# Shaping a minibinder against a Bifidobacterium DUF6036 protein

The target, a DUF6036 domain-containing protein from Bifidobacterium: MNREQFYHLLRASAEIVENQRAIRGIDVNAKPARILIIGSQSILGSWDDEYLPAYTTRSVEVDVAFMPTAEDEYAFDMPGQDLADLIEGYLGEETRFRDSFKVYAQGVETGTAILPMRWEDRLVRLGVPGQQTRTEIYCLDPYDLCAAKLTRLEEKDRLYVGSLVEAGDIDVDKLRERVAMIRDSRFTIPLRAQAQDFLNAFAIGKTHC

The starting minibinder, 71 residues long: MKTEKELKREIKAMLRQARMGYRDKKLAEIEVLKLLREVISKEDYDEIKKELDEGKLDFREFARKVKRKIR

Co-folded model of the target and the binder:
């Protein structure tokens, strides 16, 4: 996915949630809508794609969550789920948007990913060129994003995190500290051991490859 | 007792977690079927379960069919 496809998807997502909030009677002066990008494309909030390893930007799927305000909790039954579903309905994998622009949104929830404690305090605000809406778009801190990928450690995750470490964008010792901040019970003792083995291989500098 | 809406929410959450790799896909299929039984028709449930048991649906196809039935 290139940056123009990414921005187009985000502008569309922002318009969808802002319009739905207006339909539900949320005051134009209320706190703006908040969208969170969780998946691999979240790295674009922190770094230019020009300087990123190719594995970090290959996906055509953007995992989009909605972060409700107090007004949203009042106006919607389940705002996090309802607005993520709405974005996916317009921009998802089986939509005309996907057919036209070759990228798509998956609606997710903030609790979908396994994340380090206090991830919300480290969010990165993303500015989207040409955005006409007040909707705020956030990305995960790169270390929180990489820590999440280490909780599943499929081949794509290994390539993703490994590419960033090899490029010097991610410090292995700092990432180890961030992984230690994960308290989610889905990150079991065997999965923690797997993540530490992966990180240890990079810390040794692969001298025994 | 959970409402139909609450059950559908749980199903969607499990499917999202499994799709993104944050829940085991086979365990998610089992748990989703238990909840799905309570929220869709017997005919739809039996069709989905049969297709899954016969190996005709991978996780992505299973999730798509389930989401269409519970909208």
């Amino acid at each position: 996915m290139n940056r123009e496809q990414f921005y187009h998807l985000l502008r569309a997502s922002a318009e969808i949630v802002e319009n739905q909030r207006a339909i539900r009677g949320i005051d134009v002066n209320a706190k703006p809508a908040r969208i969170l990008i969780i998946g691999s494309q979240s790295i674009l909030g922190s770094w230019d794609d020009e300087y990123l390893p190719a594995y970090t930007t290959r996906s055509v799927e953007v995992d989009v969550a909605f972060m409700p305000t107090a007004e949203d909790e009042y106006a919607f039954d389940m705002p996090g789920q309802d607005l993520a579903d709405l974005i996916e309905g317009y921009l998802g994998e089986e939509t005309r948007f996907r057919d036209s622009f070759k990228v798509y949104a998956q609606g997710v929830e903030t609790g979908t990913a396994i994340l380090p404690m206090r991830w919300e305090d480290r969010l990165v605000r993303l500015g989207v060129p040409g955005q006409q809406t007040r909707t705020e778009i956030y990305c995960l801190d790169p270390y929180d994003l990489c820590a999440a990928k280490l909780t599943r450690l499929e081949e794509k995750d290994r390539l993703y995190v490994g590419s960033l470490v090899e490029a010097g964008d991610i410090d292995v010792d700092k990432l180890r500290e961030r992984v230690a901040m994960i308290r989610d019970s889905r990150f079991t003792i065997p999965l923690r051991a797997q993540a530490q083995d992966f990180l240890n291989a990079f810390a040794i500098g692969k001298t025994h490859c | 007792m959970k409402t139909e809406k609450e059950l559908k929410r749980e199903i969607k959450a499990m499917l999202r977690q499994a799709r993104m790799g944050y829940r085991d896909k086979k365990l998610a299929e089992i748990e989703v079927l238990k909840l799905l039984r309570e929220v869709i028709s017997k005919e739809d449930y039996d069709e989905i379960k049969k297709e899954l048991d016969e190996g005709k649906l991978d996780f992505r196809e299973f999730a798509r069919k389930v989401k269409r039935k519970i909208r």

The site was rich in acidic side chains, including the target's Glu61, Asp63, Asp85, Glu88, Glu93, Glu94 and Glu109, beside less polar surfaces at Met78, Ala113, Ile114 and Ala148. The binder met it with helix 1, the following loop and helix 4. All structures and binding outcomes here were computed, not measured. Each candidate was built from, and compared with, the best design so far, called the template.

## Helix 4 and the loop

With R60L and R64Q, association with the target was predicted to deteriorate sharply. The binder's Arg60 had formed a salt bridge with the target's Glu93 and a hydrogen bond with its Tyr104, while Arg64 had paired with the target's Glu94. The candidate could not be placed reliably, and neither swap could be blamed individually.

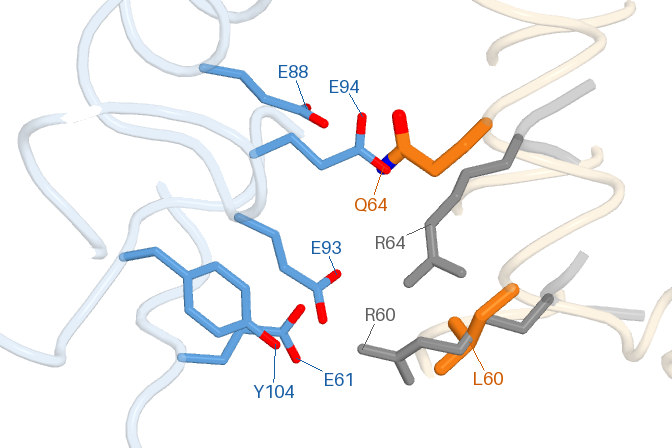
R60L and R64Q near the target's Glu93, Glu94 and Tyr104, with old side chains gray, new ones orange and target residues blue. Each close-up shows one of several predicted models, with close polar atoms joined by dashes; the text counts only contacts that most of the models share.

Predicted binding with Y22I worsened greatly. Tyr22, in the binder's loop, had rested against the target's Ala113, Ile114, Ala148 and Arg152. No dependable pose emerged with isoleucine, whose short, branched side chain probably could not cover the same surface as a ring.

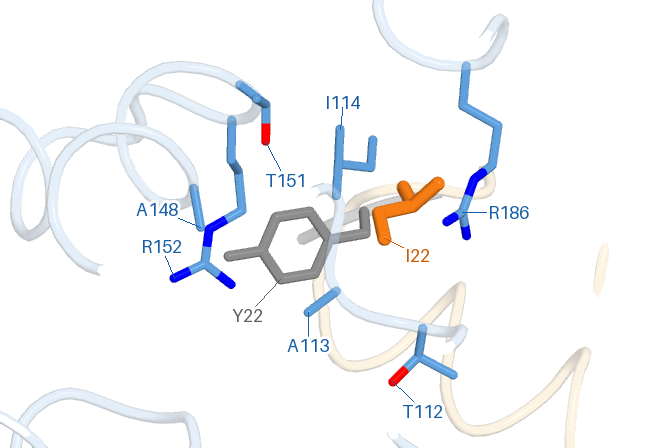
Y22I beside the target's Ala113, Ile114, Ala148 and Arg152.

## Helix 1 and the acidic surface

R16N left the binder's modelled hold much tighter, and this candidate became the template. Arg16, on helix 1, had formed salt bridges with the target's Asp85 and Glu109. Asparagine gave these up, kept a hydrogen bond to the backbone of the target's Gly107 and settled against Val108. Nearby, the binder's Arg19 exchanged the target's Glu93 for Asp63. A compact polar residue may have let the helix seat better, even at the cost of charge pairs.

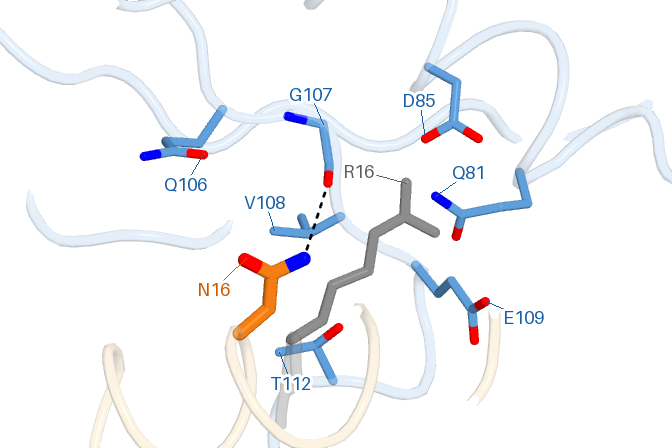
R16N among the target's Asp85, Gly107, Val108 and Glu109.

E6D and K12I, both on helix 1, made a weaker predicted binder. Position 6 went from grazing the target's Met78 to making no lasting contact. Ile12 lay against the target's Met78 and Gln81, but the salt bridge from Lys12 to the target's Asp85 was gone. The new packing may have been poor compensation, although the swaps were not separated.

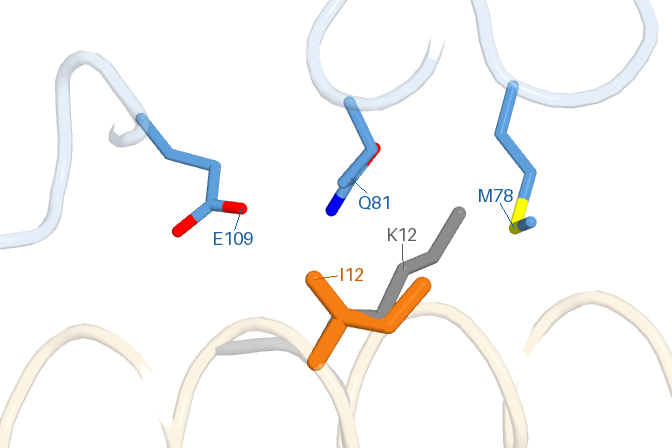
K12I near the target's Met78 and Gln81, with the old binder laid onto the new pose.

With R60F, the computed association seemed to hold, and the template was retained. Phenylalanine lost the arginine's links to the target's Glu93 and Tyr104 and found no stable replacement. Those helix 4 contacts therefore appeared dispensable in this template.

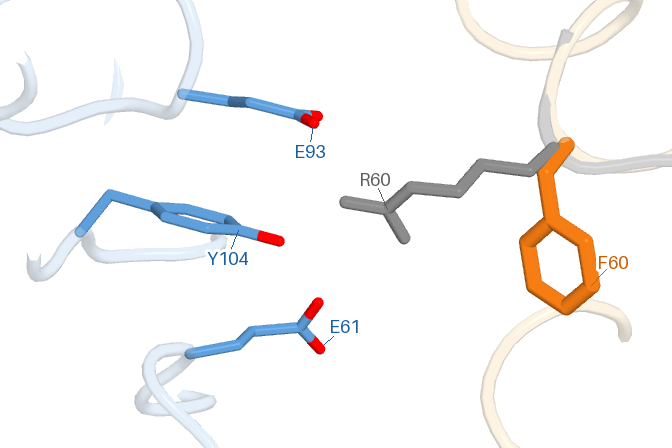
R60F near the target's Glu93 and Tyr104.

Binding with K12L and R71E was predicted to worsen. Like isoleucine, Leu12 traded the salt bridge to the target's Asp85 for packing on Met78 and Gln81. At the binder's C terminus, Arg71 had paired with the target's Glu94, whereas Glu71 brought a negative charge close to its Asp85. Either change could have been costly on so acidic a surface.

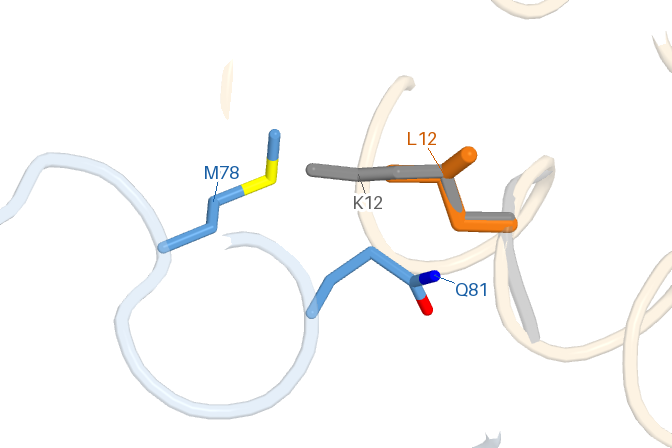
K12L near the target's Met78 and Gln81, with the old binder laid onto the new pose.

Q17R loosened the predicted hold relative to the template. The new helix 1 arginine touched the target's Thr112, as glutamine had, but also approached the target's Arg186. Repulsion was the likely cost, since this corner of the site carried a positive charge.

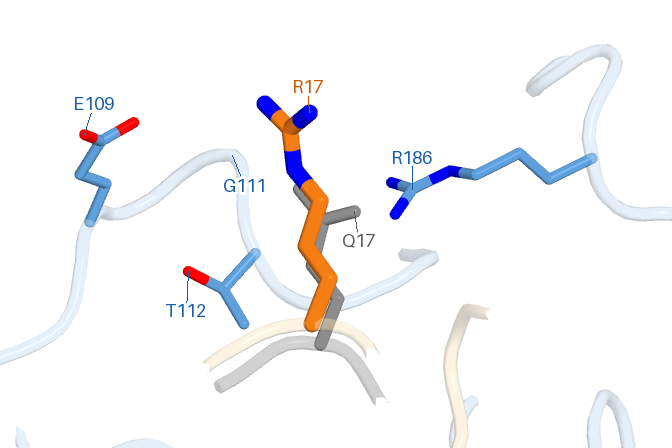
Q17R beside the target's Thr112 and Arg186.

R19F with K67L gave a far weaker binder in the prediction, with no trustworthy pose. Arg19, on helix 1, had bridged to the target's Glu61 and Asp63. Lys67, on helix 4, had paired with the target's Glu88 and hydrogen-bonded to its Gln106. Hydrophobic side chains could supply none of these bonds, though which loss mattered more was unresolved.

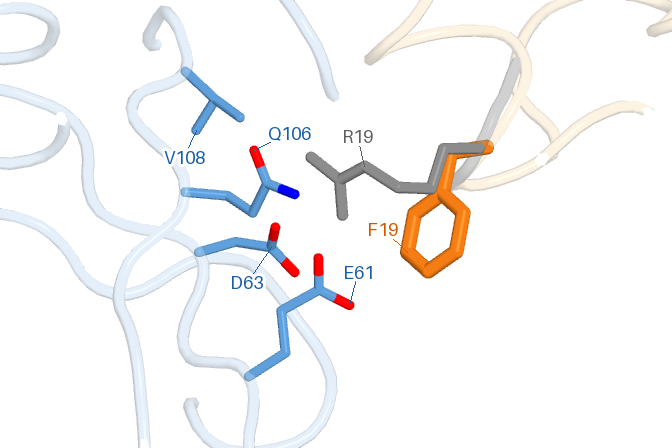
R19F near the target's Glu61, Asp63 and Gln106, with the variant laid onto the earlier design's pose.

## Along helices 1 and 4

With R9M, the modelled association appeared unchanged, so the template stayed. Methionine lay against the target's Met78 and Gln81, much as arginine had, and a backbone hydrogen bond to Gln81 appeared. This helix 1 position seemed to need packing more than charge.

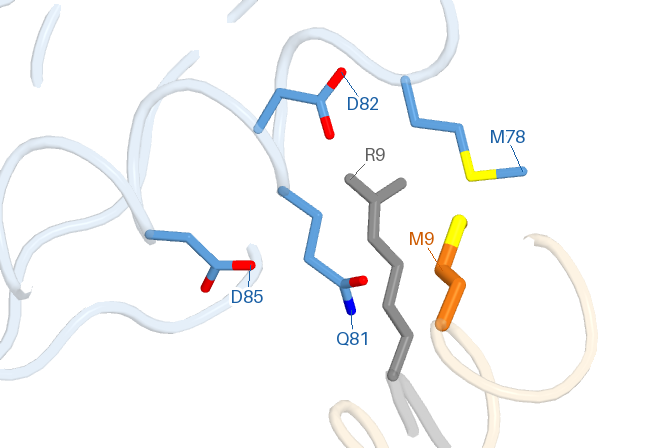
R9M against the target's Met78 and Gln81.

Computed binding with R68E worsened. The swap removed a helix 4 salt bridge to the target's Glu94, and the binder's Arg64 and Lys67 also lost theirs, to the target's Glu93 and Glu88. Those neighboring losses had occurred without penalty with R9M, so the charge reversal itself was the likelier cause.

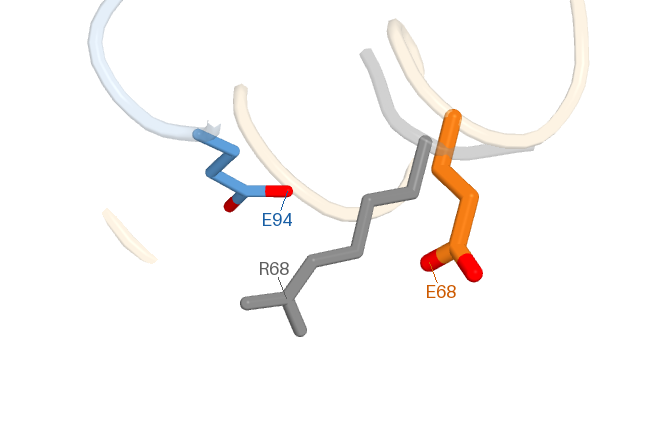
R68E near the target's Glu94.

E6R and R19M left the predicted hold far looser, and the complex could not be modelled with confidence. The binder's Glu6 had only brushed the target's Met78, whereas Arg19 had paired with the target's Glu61 and Asp63. Suspicion again fell on removing that arginine, although E6R could have contributed.

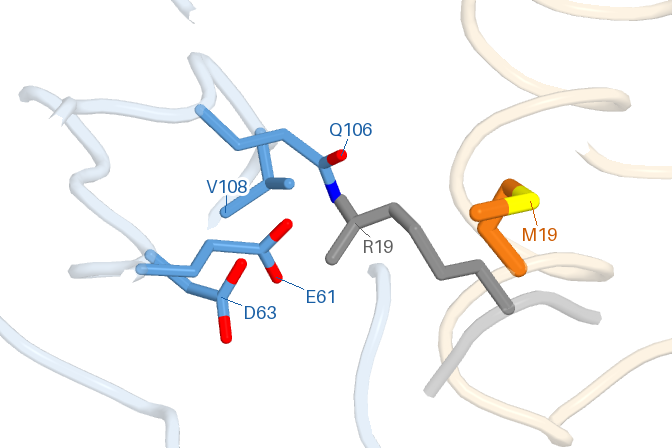
R19M near the target's Glu61, Asp63 and Gln106.

## Helix 1 and the target's strands

M20K produced a stronger predicted binder, which became the template. Met20, late in helix 1, had packed against the target's Ile38 and Asp63. Lysine formed salt bridges with the target's Glu61 and Asp63, hydrogen-bonded to its Gln106 and, through backbone, Arg152, and lay along its Val108 and Thr112. It probably suited this spot by combining a methionine-like stem with a charged tip that could answer the acids.

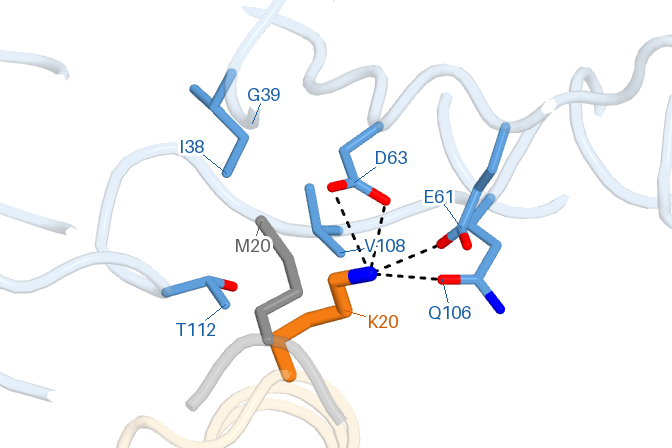
M20K among the target's Glu61, Asp63, Gln106, Val108 and Thr112.

With N16A, the computed association seemed to deteriorate. In this template, the binder's Asn16 had packed against and hydrogen-bonded to the target's Glu109, whereas alanine scarcely reached the target's Thr112. Smallness alone thus seemed insufficient to explain asparagine's advantage over arginine; its amide probably mattered too.

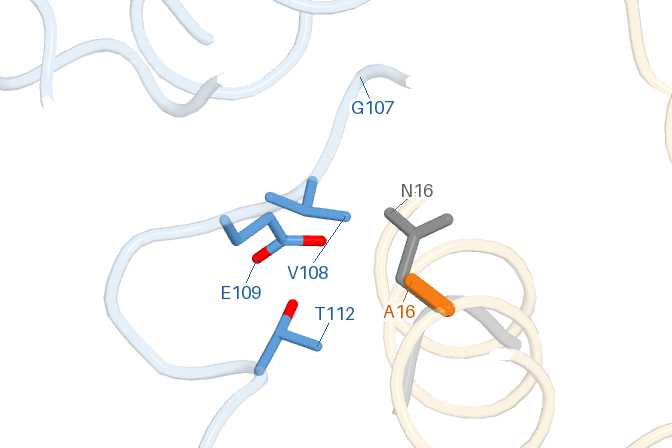
N16A near the target's Glu109 and Thr112.

Predicted binding with R9Y and R60K improved, and both swaps entered the template. The binder's Tyr9 preserved the packing on the target's Met78 and Gln81 and the backbone hydrogen bond to Gln81. Lys60 only skimmed the target's Glu93 and Glu94, with which Arg60 had formed salt bridges, while the binder's Asn16 regained contact with the target's Val108. A ring might offer a broader packing face, but the contacts did not clearly explain the gain, and neither swap was tested alone.

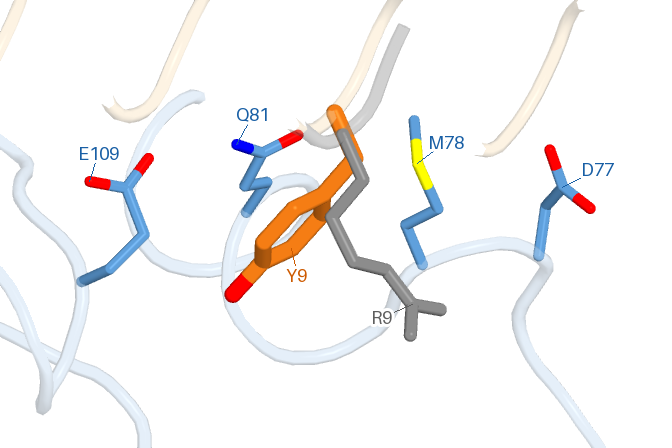
R9Y against the target's Met78 and Gln81.

K20Y left the modelled hold much looser, with no credible pose. The binder's Lys20 had paired with the target's Glu61 and Asp63. Tyrosine lacked that charge and, being bulkier and stiffer than lysine or methionine, may not have fitted.

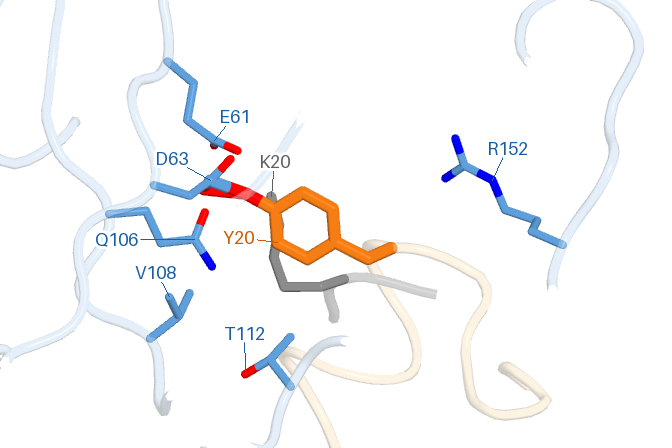
K20Y near the target's Glu61, Asp63 and Gln106.

## The loop and its neighbors on helix 1

R19W with Y22W made a weaker binder by prediction. The binder's Trp22 kept tyrosine's packing and added hydrogen bonds to the target's Thr151, the backbone of Ala148 and, through backbone, Arg186. Trp19, however, made only glancing contact with the target's Gln106, where Arg19 had by now been bonding to the target's Glu88 and Gly107 backbone. Losses at 19 may have outweighed gains at 22, but tryptophan's own worth at 22 remained unknown.

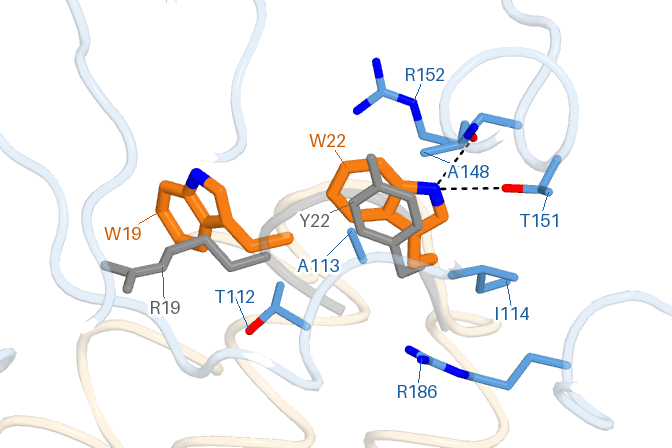
R19W and Y22W, with the target's Ala148, Thr151, Arg152 and Arg186.

With Q17Y, association was predicted to deteriorate severely. The binder's Gln17 had touched the target's Thr112 and Arg186; tyrosine kept only Arg186. The binder's Lys20 also lost its packing on the target's Asp63, and Tyr22 slipped off the target's Ala113 and Ala148, suggesting that the extra bulk had unseated its neighbors.

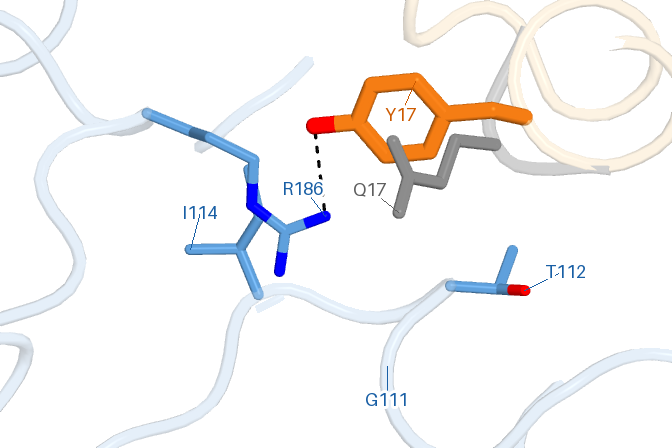
Q17Y beside the target's Thr112 and Arg186.

Modelled binding with A13R worsened. Like alanine, this helix 1 arginine hardly touched the target's Gln81 and Glu109, and it formed no salt bridge. The contacts did not account for the decline.

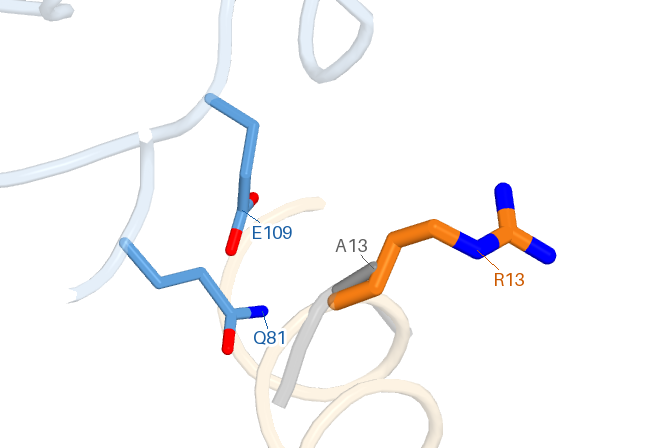
A13R near the target's Gln81 and Glu109.

## The whole interface

The best design carried R9Y, R16N, M20K and R60K. It had a confidently modelled interface and was predicted to bind far better than the start.

Its sequence: MKTEKELKYEIKAMLNQARKGYRDKKLAEIEVLKLLREVISKEDYDEIKKELDEGKLDFKEFARKVKRKIR

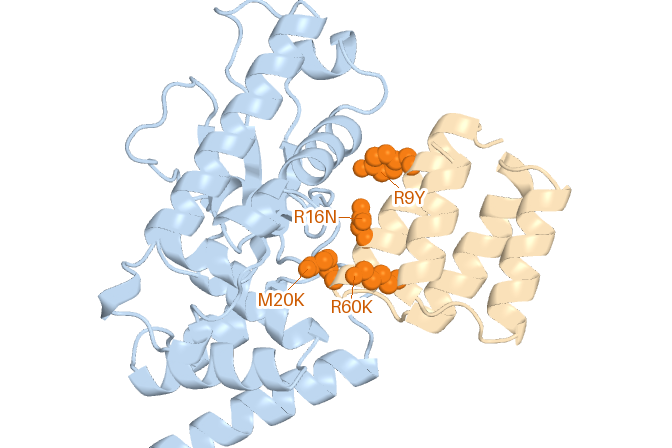
The final complex, with the target pale blue, the binder pale orange and side chains that differ from the start as orange spheres.

The predictions favored an interface carried by helix 1 and the following loop, with positive charges placed where the target's acids could receive them. Lysine suited position 20, facing the target's Glu61 and Asp63. The binder's Lys12 and Arg19, facing the target's Asp85 and Glu88, seemed worth keeping, although they were only ever replaced alongside other swaps. Neutral amides were preferred at 16, beside the target's Glu109, and at 17, beside its Thr112 and Arg186. Position 22 favored an aromatic ring over the target's Ala113, Ile114 and Ala148. Position 9 accepted varied large side chains against the target's Met78 and Gln81, and position 60 appeared tolerant.

The predictions argued against arginine at 13, 16 or 17, tyrosine at 17 or 20, alanine at 16, isoleucine at 22, and an acidic residue at 68, opposite the target's Glu94.